Engineer: What is the target, and where does the binder sit on it?

Analyst: It is shikimate dehydrogenase from Enterobacteriaceae, possibly just one domain. An antibody Fv covers a site made mostly of helices and loops. The outcomes we discuss may be plausible, but they and the structures are computed, not measured.

Engineer: The target sequence is: MVSGFTQVVAVIGHPITQVKSPENFNRYFAGQGQDSVMIPVDIVPEAVADYLNALRGWQNMSGVLVTVPHKQRVASLVDELTPRARHLNAVNVVRKLPDGRLQGDMLDGVGFLLAAKMRGFQACGKKSAAVRLRRA

The starting design is: VH: EVQLVESGGGLVQPGGSLRLSCAASGFTFEAYGMHWVRQAPGKGLEWVASILVFFGTTYYADSVKGRFTISADTSKNTAYLQMNSLRAEDTAVYYCARDIDGDDFWFYLAYWGQGTLVTVSS VL: DIQMTQSPSSLSASVGDRVTITCRASQSIYNNLAWYQQKPGKAPKLLIYSADILQSGVPSRFSGSRSGTDFTLTISSLQPEDFATYYCQQVYSDLATFGEGTKVEIK

Computed backbone of the complex, before any changes:
């Protein structure tokens, strides 16, 4: 169930109909008791810069996956790149840093999930305690 | 450096069971989808089953649903295909495959093993 | 159920010929199609994904295109190593259906 407490993660691309991340992540979030939802976002290249500017202030959006064709454009627009993303001049994941800046990375497979399990989605997991209290 | 090695094929009677293994190396096993594709002698390719390893989500072709089970053991970097109630039409070379990296394209099969032959005959 | 109708089932061609192979989907699958090459006794090799994106290491004489539900693999100048069987695969649905294949033989 999506509510005003729910944290949002997006996967952005153009077109977006091929992605499997939303249904798999949403099953994962539900199984963890985590009040998060992943949404697919079909966004044209010309709108990517505006989206990223809004993301910096977007309080309930904690992360963004990036697929074709936005990887290089997003790499040029984030505030910092990991060494791997800088070398490749491409990103497939964007994280919000504690100060609100955007960091781009290029992770293989679902490697962003593995990293988020250790760092970013652990932060979203603190919201799961609030969800549990709300349900009680 | 991605390597996939199938094993466990052989001769089995109709109604029998067999477990195929796909030993994987050269990549972060949990981060990918693993797939089984079969090819009957002289015939085309048939997708059989898939597992998105991290999530545990499984997919099956209608022809094997209820009889075959795909699984993965992340401690051994190995995917399995448990085949039960085998029929003559299950006779094929079975390939394991891994998806292309990086883009939520888990069903494009970029890396393939050598195949293992399963023969179902009385 | 998405059916993939691949044509022709076989063709004969000479080195240097331009070769085209088609796949038709029974419904819209957008760009969710792959092309594979398979030589006898070998595993398939991914050539093209997302209808028109060339896999790393695949020669530029291979290309893919889409018009509605019709997909085409083109080999601009056939080489001796290109005599093989070619398969399309839809990846729009969870069933990942392959076409029946097209055998490209030396004339």
């Amino acid at each position: 169930m999506v509510s005003g407490f729910t944290q949002v993660v997006a996967v952005i691309g153009h077109p977006i109909t091929q992605v499997k991340s939303p249904e798999n992540f949403n099953r994962y979030f539900a199984g963890q008791g985590q009040d998060s939802v992943m949404i697919p976002v079909d966004i044209v290249p010309e709108a990517v810069a505006d989206y990223l500017n809004a993301l910096r202030g977007w309080q309930n959006m904690s992360g963004v996956l990036v697929t074709v064709p936005h990887k290089q454009r997003v790499a040029s627009l984030v505030d910092e790149l990991t060494p791997r993303a800088r070398h490749l001049n491409a990103v497939n994941v964007v994280r919000k840093l504690p100060d609100g800046r955007l960091q781009g990375d290029m992770l293989d497979g679902v490697g962003f999930l593995l990293a988020a399990k250790m760092r970013g989605f652990q932060a979203c997991g603190k919201k799961s305690a609030a969800v549990r209290l709300r349900r009680a | 450096e991605v390597q996939l090695v199938e094993s466990g094929g052989g001769l089995v009677q109709p109604g029998g069971s067999l477990r195929l293994s796909c030993a994987a190396s050269g990549f972060t096993f949990e981060a990918y989808g693993m797939h089984w594709v079969r090819q009957a002698p002289g015939k085309g390719l048939e997708w059989v089953a898939s597992i998105l390893v991290f999530f545990g989500t499984t997919y099956y072709a209608d022809s094997v649903k209820g009889r075959f089970t795909i699984s993965a053991d992340t401690s051994k970097n190995t995917a399995y295909l448990q085949m039960n109630s085998l029929r003559a039409e299950d006779t094929a070379v079975y390939y394991c495959a891994r998806d292309i990296d990086g883009d939520d394209f888990w069903f494009y099969l970029a890396y393939w093993g050598q195949g293992t032959l399963v023969t179902v005959s009385s | 159920d998405i059916q993939m109708t691949q044509s022709p089932s076989s063709l004969s061609a000479s080195v240097g010929d331009r070769v085209t192979i088609t796949c038709r989907a029974s419904q819209s699958i957008y760009n969710n199609l792959a092309w594979y090459q398979q030589k006898p006794g070998k595993a398939p090799k991914l050539l093209i994904y997302s209808a028109d994106i060339l896999q790393s290491g695949v020669p530029s004489r291979f290309s893919g295109s889409r018009s509605g539900t019709d997909f085409t693999l083109t080999i601009s100048s056939l080489q001796p190593e290109d005599f093989a069987t070619y398969y399309c695969q839809q990846v729009y649905s969870d069933l990942a259906t392959f076409g029946e294949g097209t055998k490209v033989e030396i004339k």

Numbering runs sequentially along each chain. HC and LC mark the binder's heavy and light chains, and unmarked residues are the target's. What does D to L at HC position 104, with N to L at LC position 31, do?

Analyst: It underperforms the start by a wide margin in silico. HC D104, in CDR-H3, hydrogen-bonds to S21 and the backbone of K20 and S21, while LC N31 only grazes P15. No reliable pose emerges, perhaps because leucine's side chain cannot make those bonds.

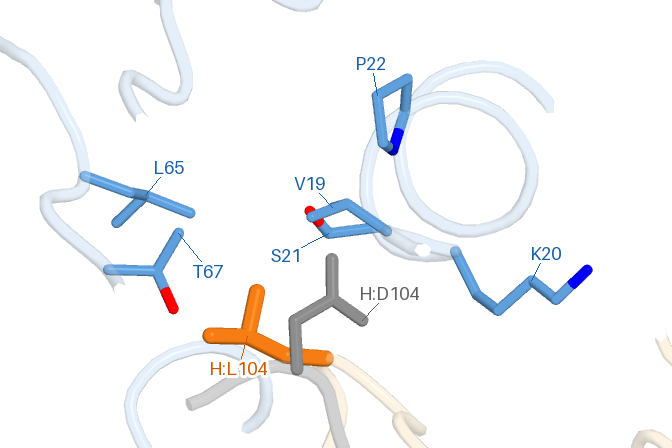
D to L at HC position 104 near V19, K20 and S21, with the old side chain gray, the new one orange and target residues blue. Throughout, dashed lines are the polar contacts of just the one model drawn; the discussion ignores those that don't recur across predictions.

Engineer: What about T to R at HC position 28, D to Y at HC position 101 and Y to T at LC position 92?

Analyst: This candidate comes out ahead in the prediction and becomes the running best. In CDR-H1, HC R28 forms a salt bridge with D108 where threonine had no stable contact. In CDR-H3, HC Y101 rests against M106, replacing an aspartate that skimmed the like-charged D108. LC T92 only brushes K20. Both HC changes suit this acidic patch, though the credit cannot be divided.

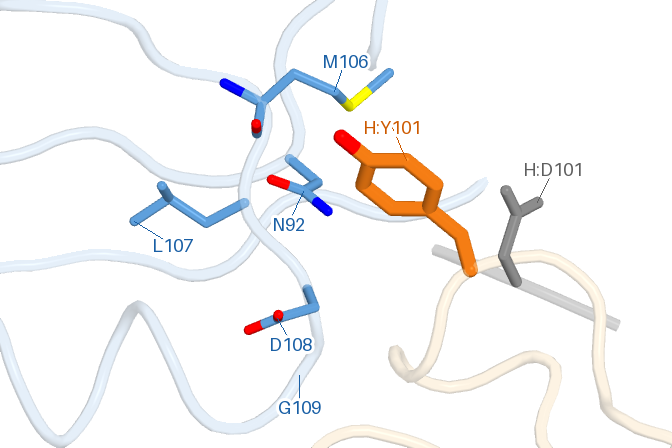
D to Y at HC position 101, beside M106, D108 and G109.

Engineer: And Y to W at HC position 32, D to S at HC position 104 and F to L at HC position 105?

Analyst: They fall far behind the running best in the prediction. HC W32 extends from D108 to G109, and the HC R28 salt bridge disappears, possibly through crowding. HC S104 keeps V19 and hydrogen-bonds to T67 but lacks aspartate's charge. HC L105 keeps V68 and loses K71.

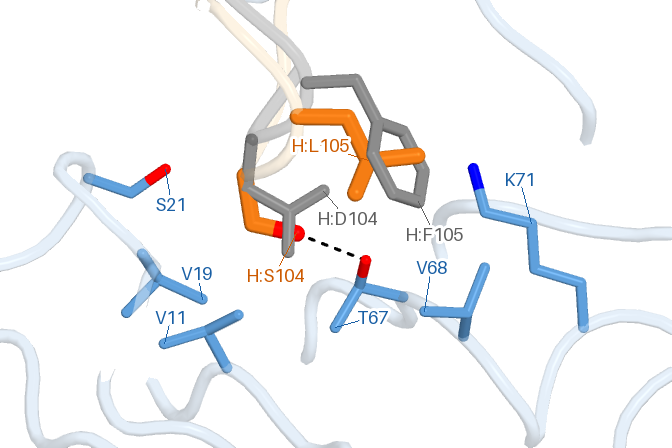
D to S at HC position 104 and F to L at HC position 105, near V19, T67, V68 and K71.

Engineer: How do G to A at HC position 102, Y to H at LC position 30 and T to V at LC position 92 fare?

Analyst: The candidate underperforms in silico. HC G102, in CDR-H3, has a backbone hydrogen bond with G109 that alanine loses, suggesting little room for a methyl group. In CDR-L1, histidine gives up tyrosine's contact with P15. LC position 92 stays marginal.

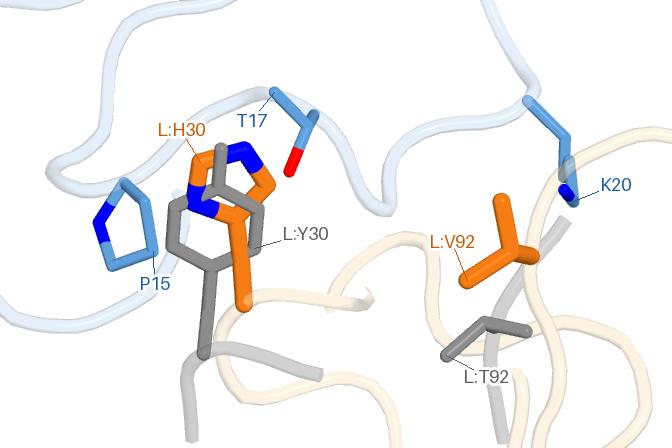
Y to H at LC position 30 and T to V at LC position 92, near P15, T17 and K20.

Engineer: Take E to M at HC position 30, F to T at HC position 105 and Y to T at LC position 30.

Analyst: These outperform the running best in silico and are carried forward. HC position 30 grazes V110 either way, and LC T30 preserves the P15 contact. HC T105 largely surrenders phenylalanine's hold on V68 and K71, while HC D104 gains contact with S21. The smaller neighbour may let that aspartate settle, but the contacts offer no clear explanation.

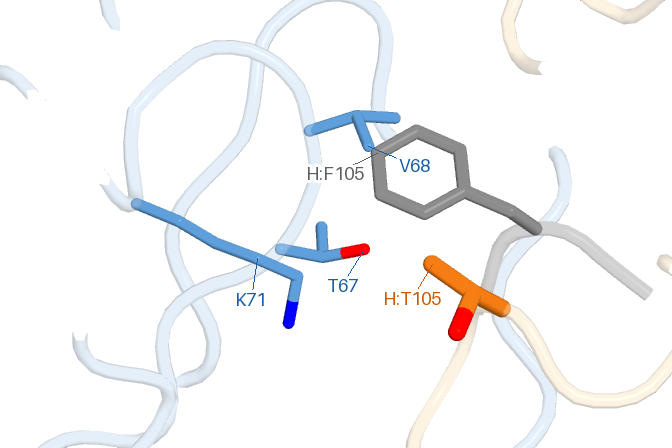
F to T at HC position 105, beside T67, V68 and K71.

Engineer: What follows from A to G at HC position 31 and D to G at HC position 99?

Analyst: The pair comes out ahead in the prediction, giving a new running best. In CDR-H1, alanine's contacts with D108 and V110 give way to a backbone hydrogen bond with G109, perhaps because glycine allows a closer approach. HC F55 gains contact with L113. HC position 99 has no stable target contact before or after, so any contribution is probably indirect.

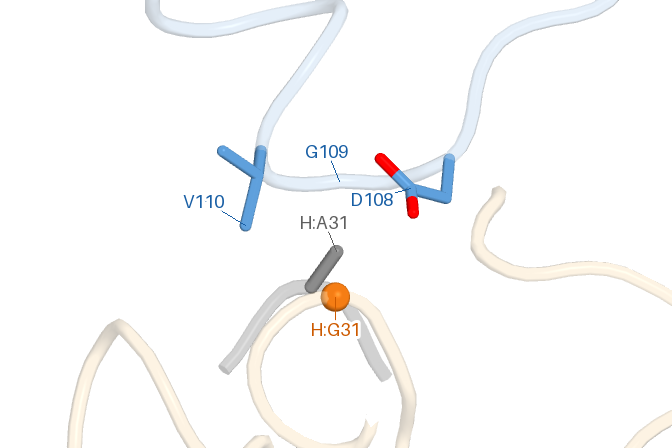
A to G at HC position 31, beside D108, G109 and V110.

Engineer: Suppose we take G to I at HC position 31 and F to S at HC position 55.

Analyst: In silico, that underperforms heavily. HC I31 leans on D108 and V110 but loses the G109 bond. In CDR-H2, HC F55 lies against N24, F25 and L113; serine hydrogen-bonds to N24 but leaves the hydrophobic pair. The pose shifts, and the HC R28 salt bridge breaks.

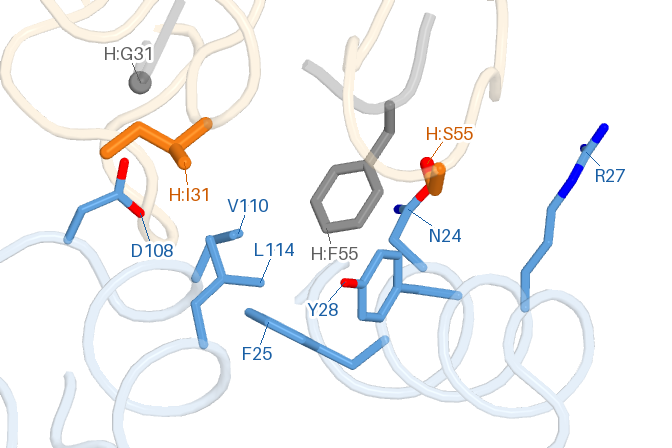
F to S at HC position 55 and G to I at HC position 31, near N24, F25, D108 and V110.

Engineer: What about R to S at HC position 28, S to T at LC position 50 and S to E at LC position 93?

Analyst: The prediction puts this candidate behind. HC S28, short and uncharged, loses both D108 and V110. In CDR-L2, LC T50 still touches V68. In CDR-L3, LC E93 loses serine's backbone hydrogen bond to K20 and forms no salt bridge, despite the opposite charges.

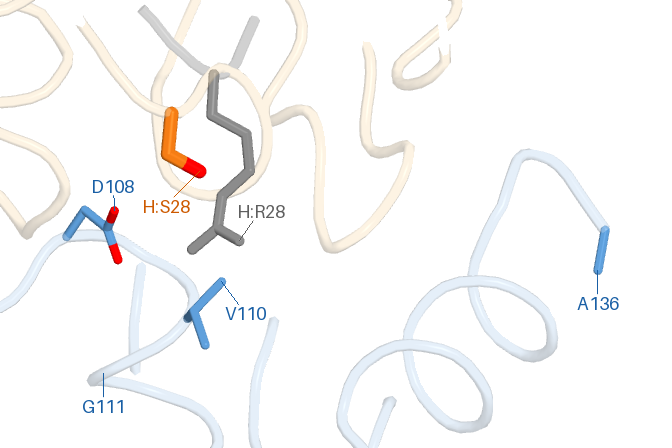
R to S at HC position 28, near D108 and V110.

Engineer: And D to P at HC position 103, D to N at HC position 104 and S to V at LC position 50?

Analyst: They come out far behind in the prediction. HC D103 forms a salt bridge with K71 and a hydrogen bond with N92; proline keeps only its contact with F112. HC N104 loses the bonds to K20 and S21 despite its similar shape, hinting that charge matters. LC V50 retains V68.

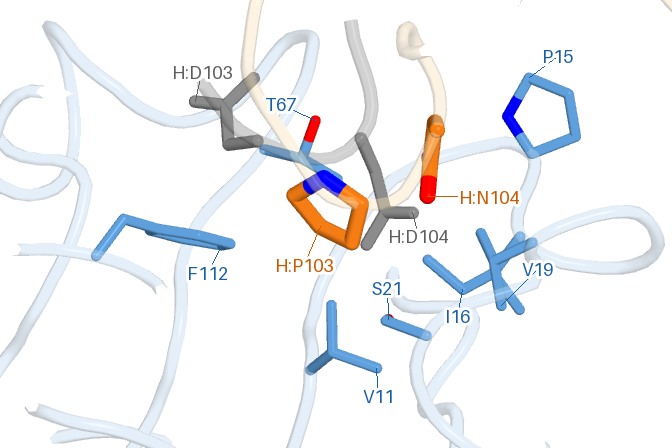
D to N at HC position 104 and D to P at HC position 103, near V19, S21, T67 and F112.

Engineer: Consider R to Y at HC position 28, T to N at HC position 57 and G to S at HC position 102.

Analyst: This candidate underperforms badly in silico. The original residues bond with D108, N24 and G109, respectively. The replacements yield no trustworthy pose, so their individual effects cannot be read.

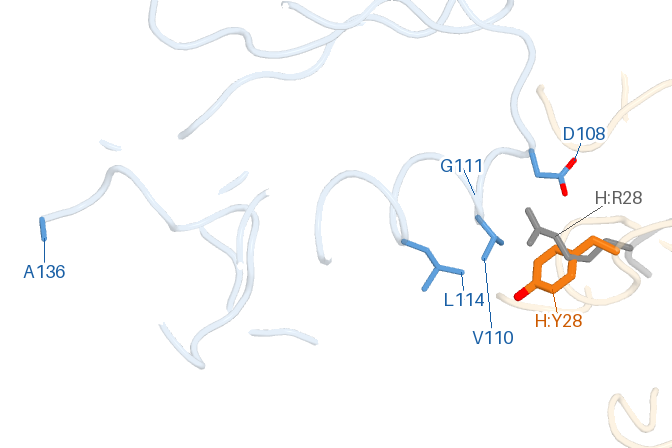
R to Y at HC position 28, near D108, V110 and G111.

Engineer: How about R to M at HC position 28, G to Y at HC position 31 and N to Y at LC position 32?

Analyst: The set comes out behind in the prediction. In CDR-L1, LC Y32 keeps asparagine's Q18 contact and adds hydrogen bonds to the backbone of P15, T17 and Q18. However, HC M28 loses the salt bridge, HC Y31 trades the G109 bond for contact with V110 and G111, and HC F54 and HC F55 leave L113. Those losses may mask a useful LC substitution.

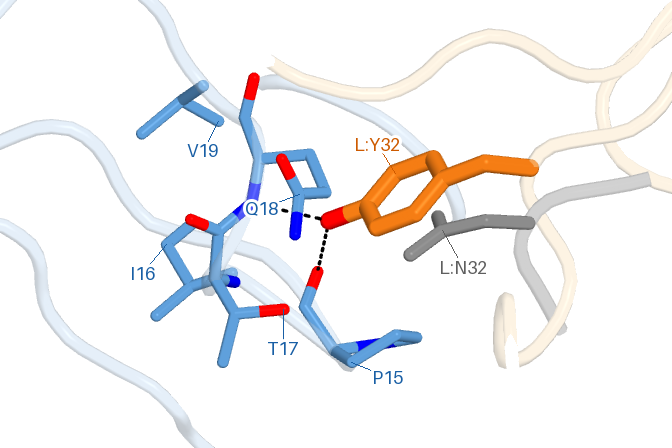
N to Y at LC position 32, beside P15, T17 and Q18.

Engineer: What happens with L to E at HC position 52 and G to D at HC position 102?

Analyst: They underperform by a large margin in silico. In CDR-H2, HC E52 hydrogen-bonds to N24, which leucine only skims. But HC D102 loses the G109 bond and brings negative charge near D108, a likely mismatch. HC D103 also lets go of N92.

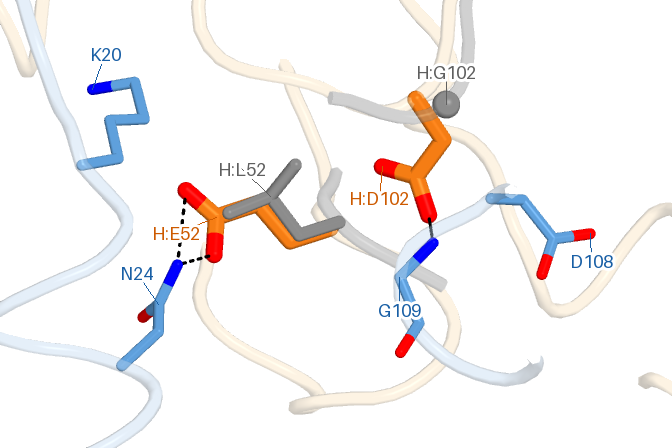
G to D at HC position 102 and L to E at HC position 52, near N24, D108 and G109.

Engineer: Take R to E at HC position 28, D to I at HC position 104 and T to I at HC position 105.

Analyst: The prediction leaves them far behind. HC E28 keeps V110 but has the wrong charge for D108. HC I104 abandons the K20 and S21 bonds for F112 and L113, while HC I105 moves against S21. Hydrophobic contact seems a poor replacement for that polar network.

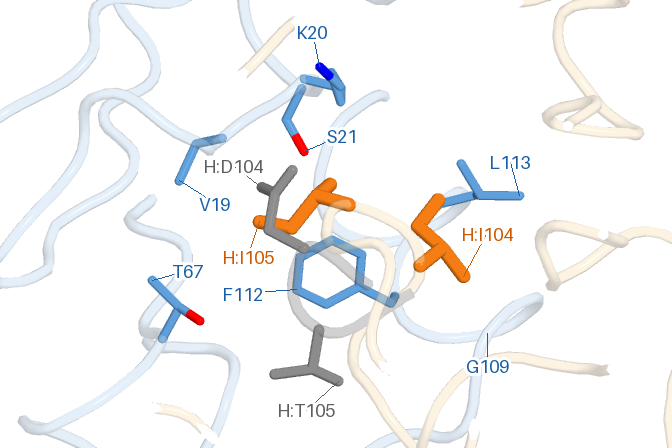
D to I at HC position 104 and T to I at HC position 105, with the old binder laid onto the new pose, near K20, S21, F112 and L113.

Engineer: And G to K at HC position 102, D to T at HC position 103 and D to R at HC position 104?

Analyst: This underperforms severely in silico, with no dependable pose. The original stretch bonds to G109, K71, N92, K20 and S21. Turning it from negative to positive probably sits poorly among the target's lysines.

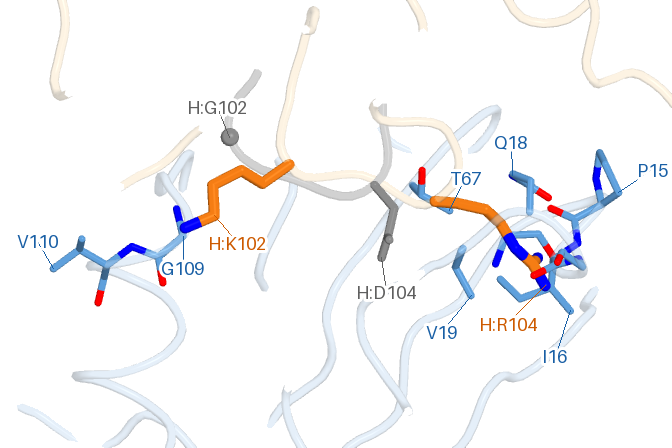
D to R at HC position 104 and G to K at HC position 102, laid onto the earlier design's pose, near V19, T67 and G109.

Engineer: What of F to D at HC position 55 and Y to K at HC position 59?

Analyst: Together they come out far behind in the prediction. The CDR-H2 rings lie against N24, F25 and L113, and against K20, respectively; neither replacement holds a stable contact. The pose moves, and HC T57 loses N24. Aspartate likely suits the hydrophobic patch poorly, and lysine may repel K20.

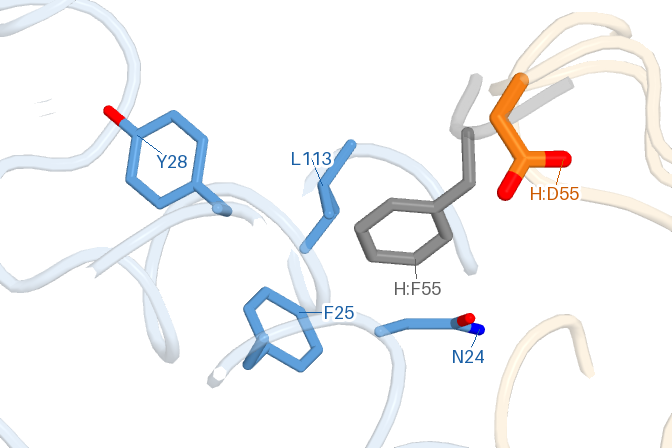
F to D at HC position 55, near N24, F25, Y28 and L113.

Engineer: How do G to S at HC position 31, F to W at HC position 55 and N to T at LC position 32 compare?

Analyst: In silico they underperform greatly. HC S31 swaps the G109 bond for one to the V110 backbone, and LC T32 keeps Q18. HC W55 retains phenylalanine's partners and adds Y28, which HC F54 loses, possibly displaced by the larger ring. HC D104 loses some contact with S21. These modest changes hardly explain so large a drop.

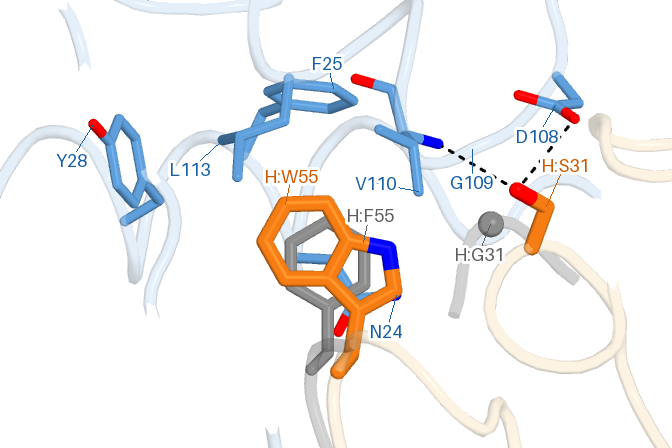
F to W at HC position 55 and G to S at HC position 31, near F25, Y28, G109 and V110.

Engineer: And G to A at HC position 102, D to N at HC position 103 and D to V at HC position 104?

Analyst: This candidate lands far behind in the prediction. HC A102 touches G109 without the backbone bond. HC N103 keeps F112 but loses K71 and N92, and HC V104 only grazes K20 and S21. Losing so many polar links is the likely cost.

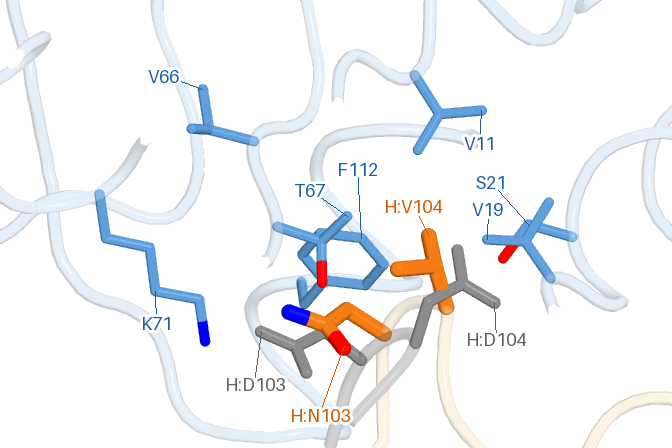
D to V at HC position 104 and D to N at HC position 103, near V19, S21, K71 and F112.

Engineer: Which design is best overall?

Analyst: The one completed by the glycines at HC positions 31 and 99. It also carries HC R28, HC M30, HC Y101, HC T105, LC T30 and LC T92, and far outperforms the start in silico, with a confidently predicted interface.

Its sequence is: VH: EVQLVESGGGLVQPGGSLRLSCAASGFRFMGYGMHWVRQAPGKGLEWVASILVFFGTTYYADSVKGRFTISADTSKNTAYLQMNSLRAEDTAVYYCARGIYGDDTWFYLAYWGQGTLVTVSS VL: DIQMTQSPSSLSASVGDRVTITCRASQSITNNLAWYQQKPGKAPKLLIYSADILQSGVPSRFSGSRSGTDFTLTISSLQPEDFATYYCQQVTSDLATFGEGTKVEIK

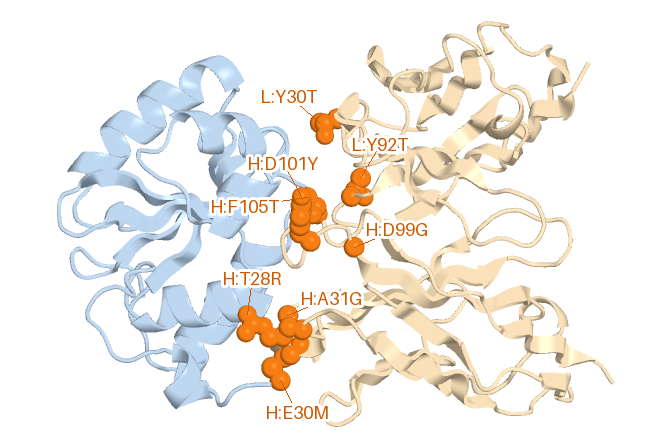
The whole final complex, with the target pale blue, the binder pale orange and side chains that differ from the start as orange spheres.

Engineer: So what does this target want from a binder?

Analyst: Substitutions come in groups, so each preference is an inference. The predictions favor aspartate at HC position 104 for S21 and the K20 backbone, aspartate at HC position 103 for K71 and N92, and arginine at HC position 28 for D108. They favor glycines at HC positions 31 and 102, where backbone meets G109, and phenylalanines at HC positions 54 and 55 over F25, Y28 and L113. HC Y101 on M106, HC T57 on N24, HC Y59 on K20 and LC contacts with P15, Q18 and V68 complete the interface.

They disfavor adding side chains at those two glycines, placing acids near D108, neutralizing or reversing the CDR-H3 aspartates, and replacing HC F55 with a polar residue or possibly even a larger ring. New contacts elsewhere do not appear to repay losing these anchors.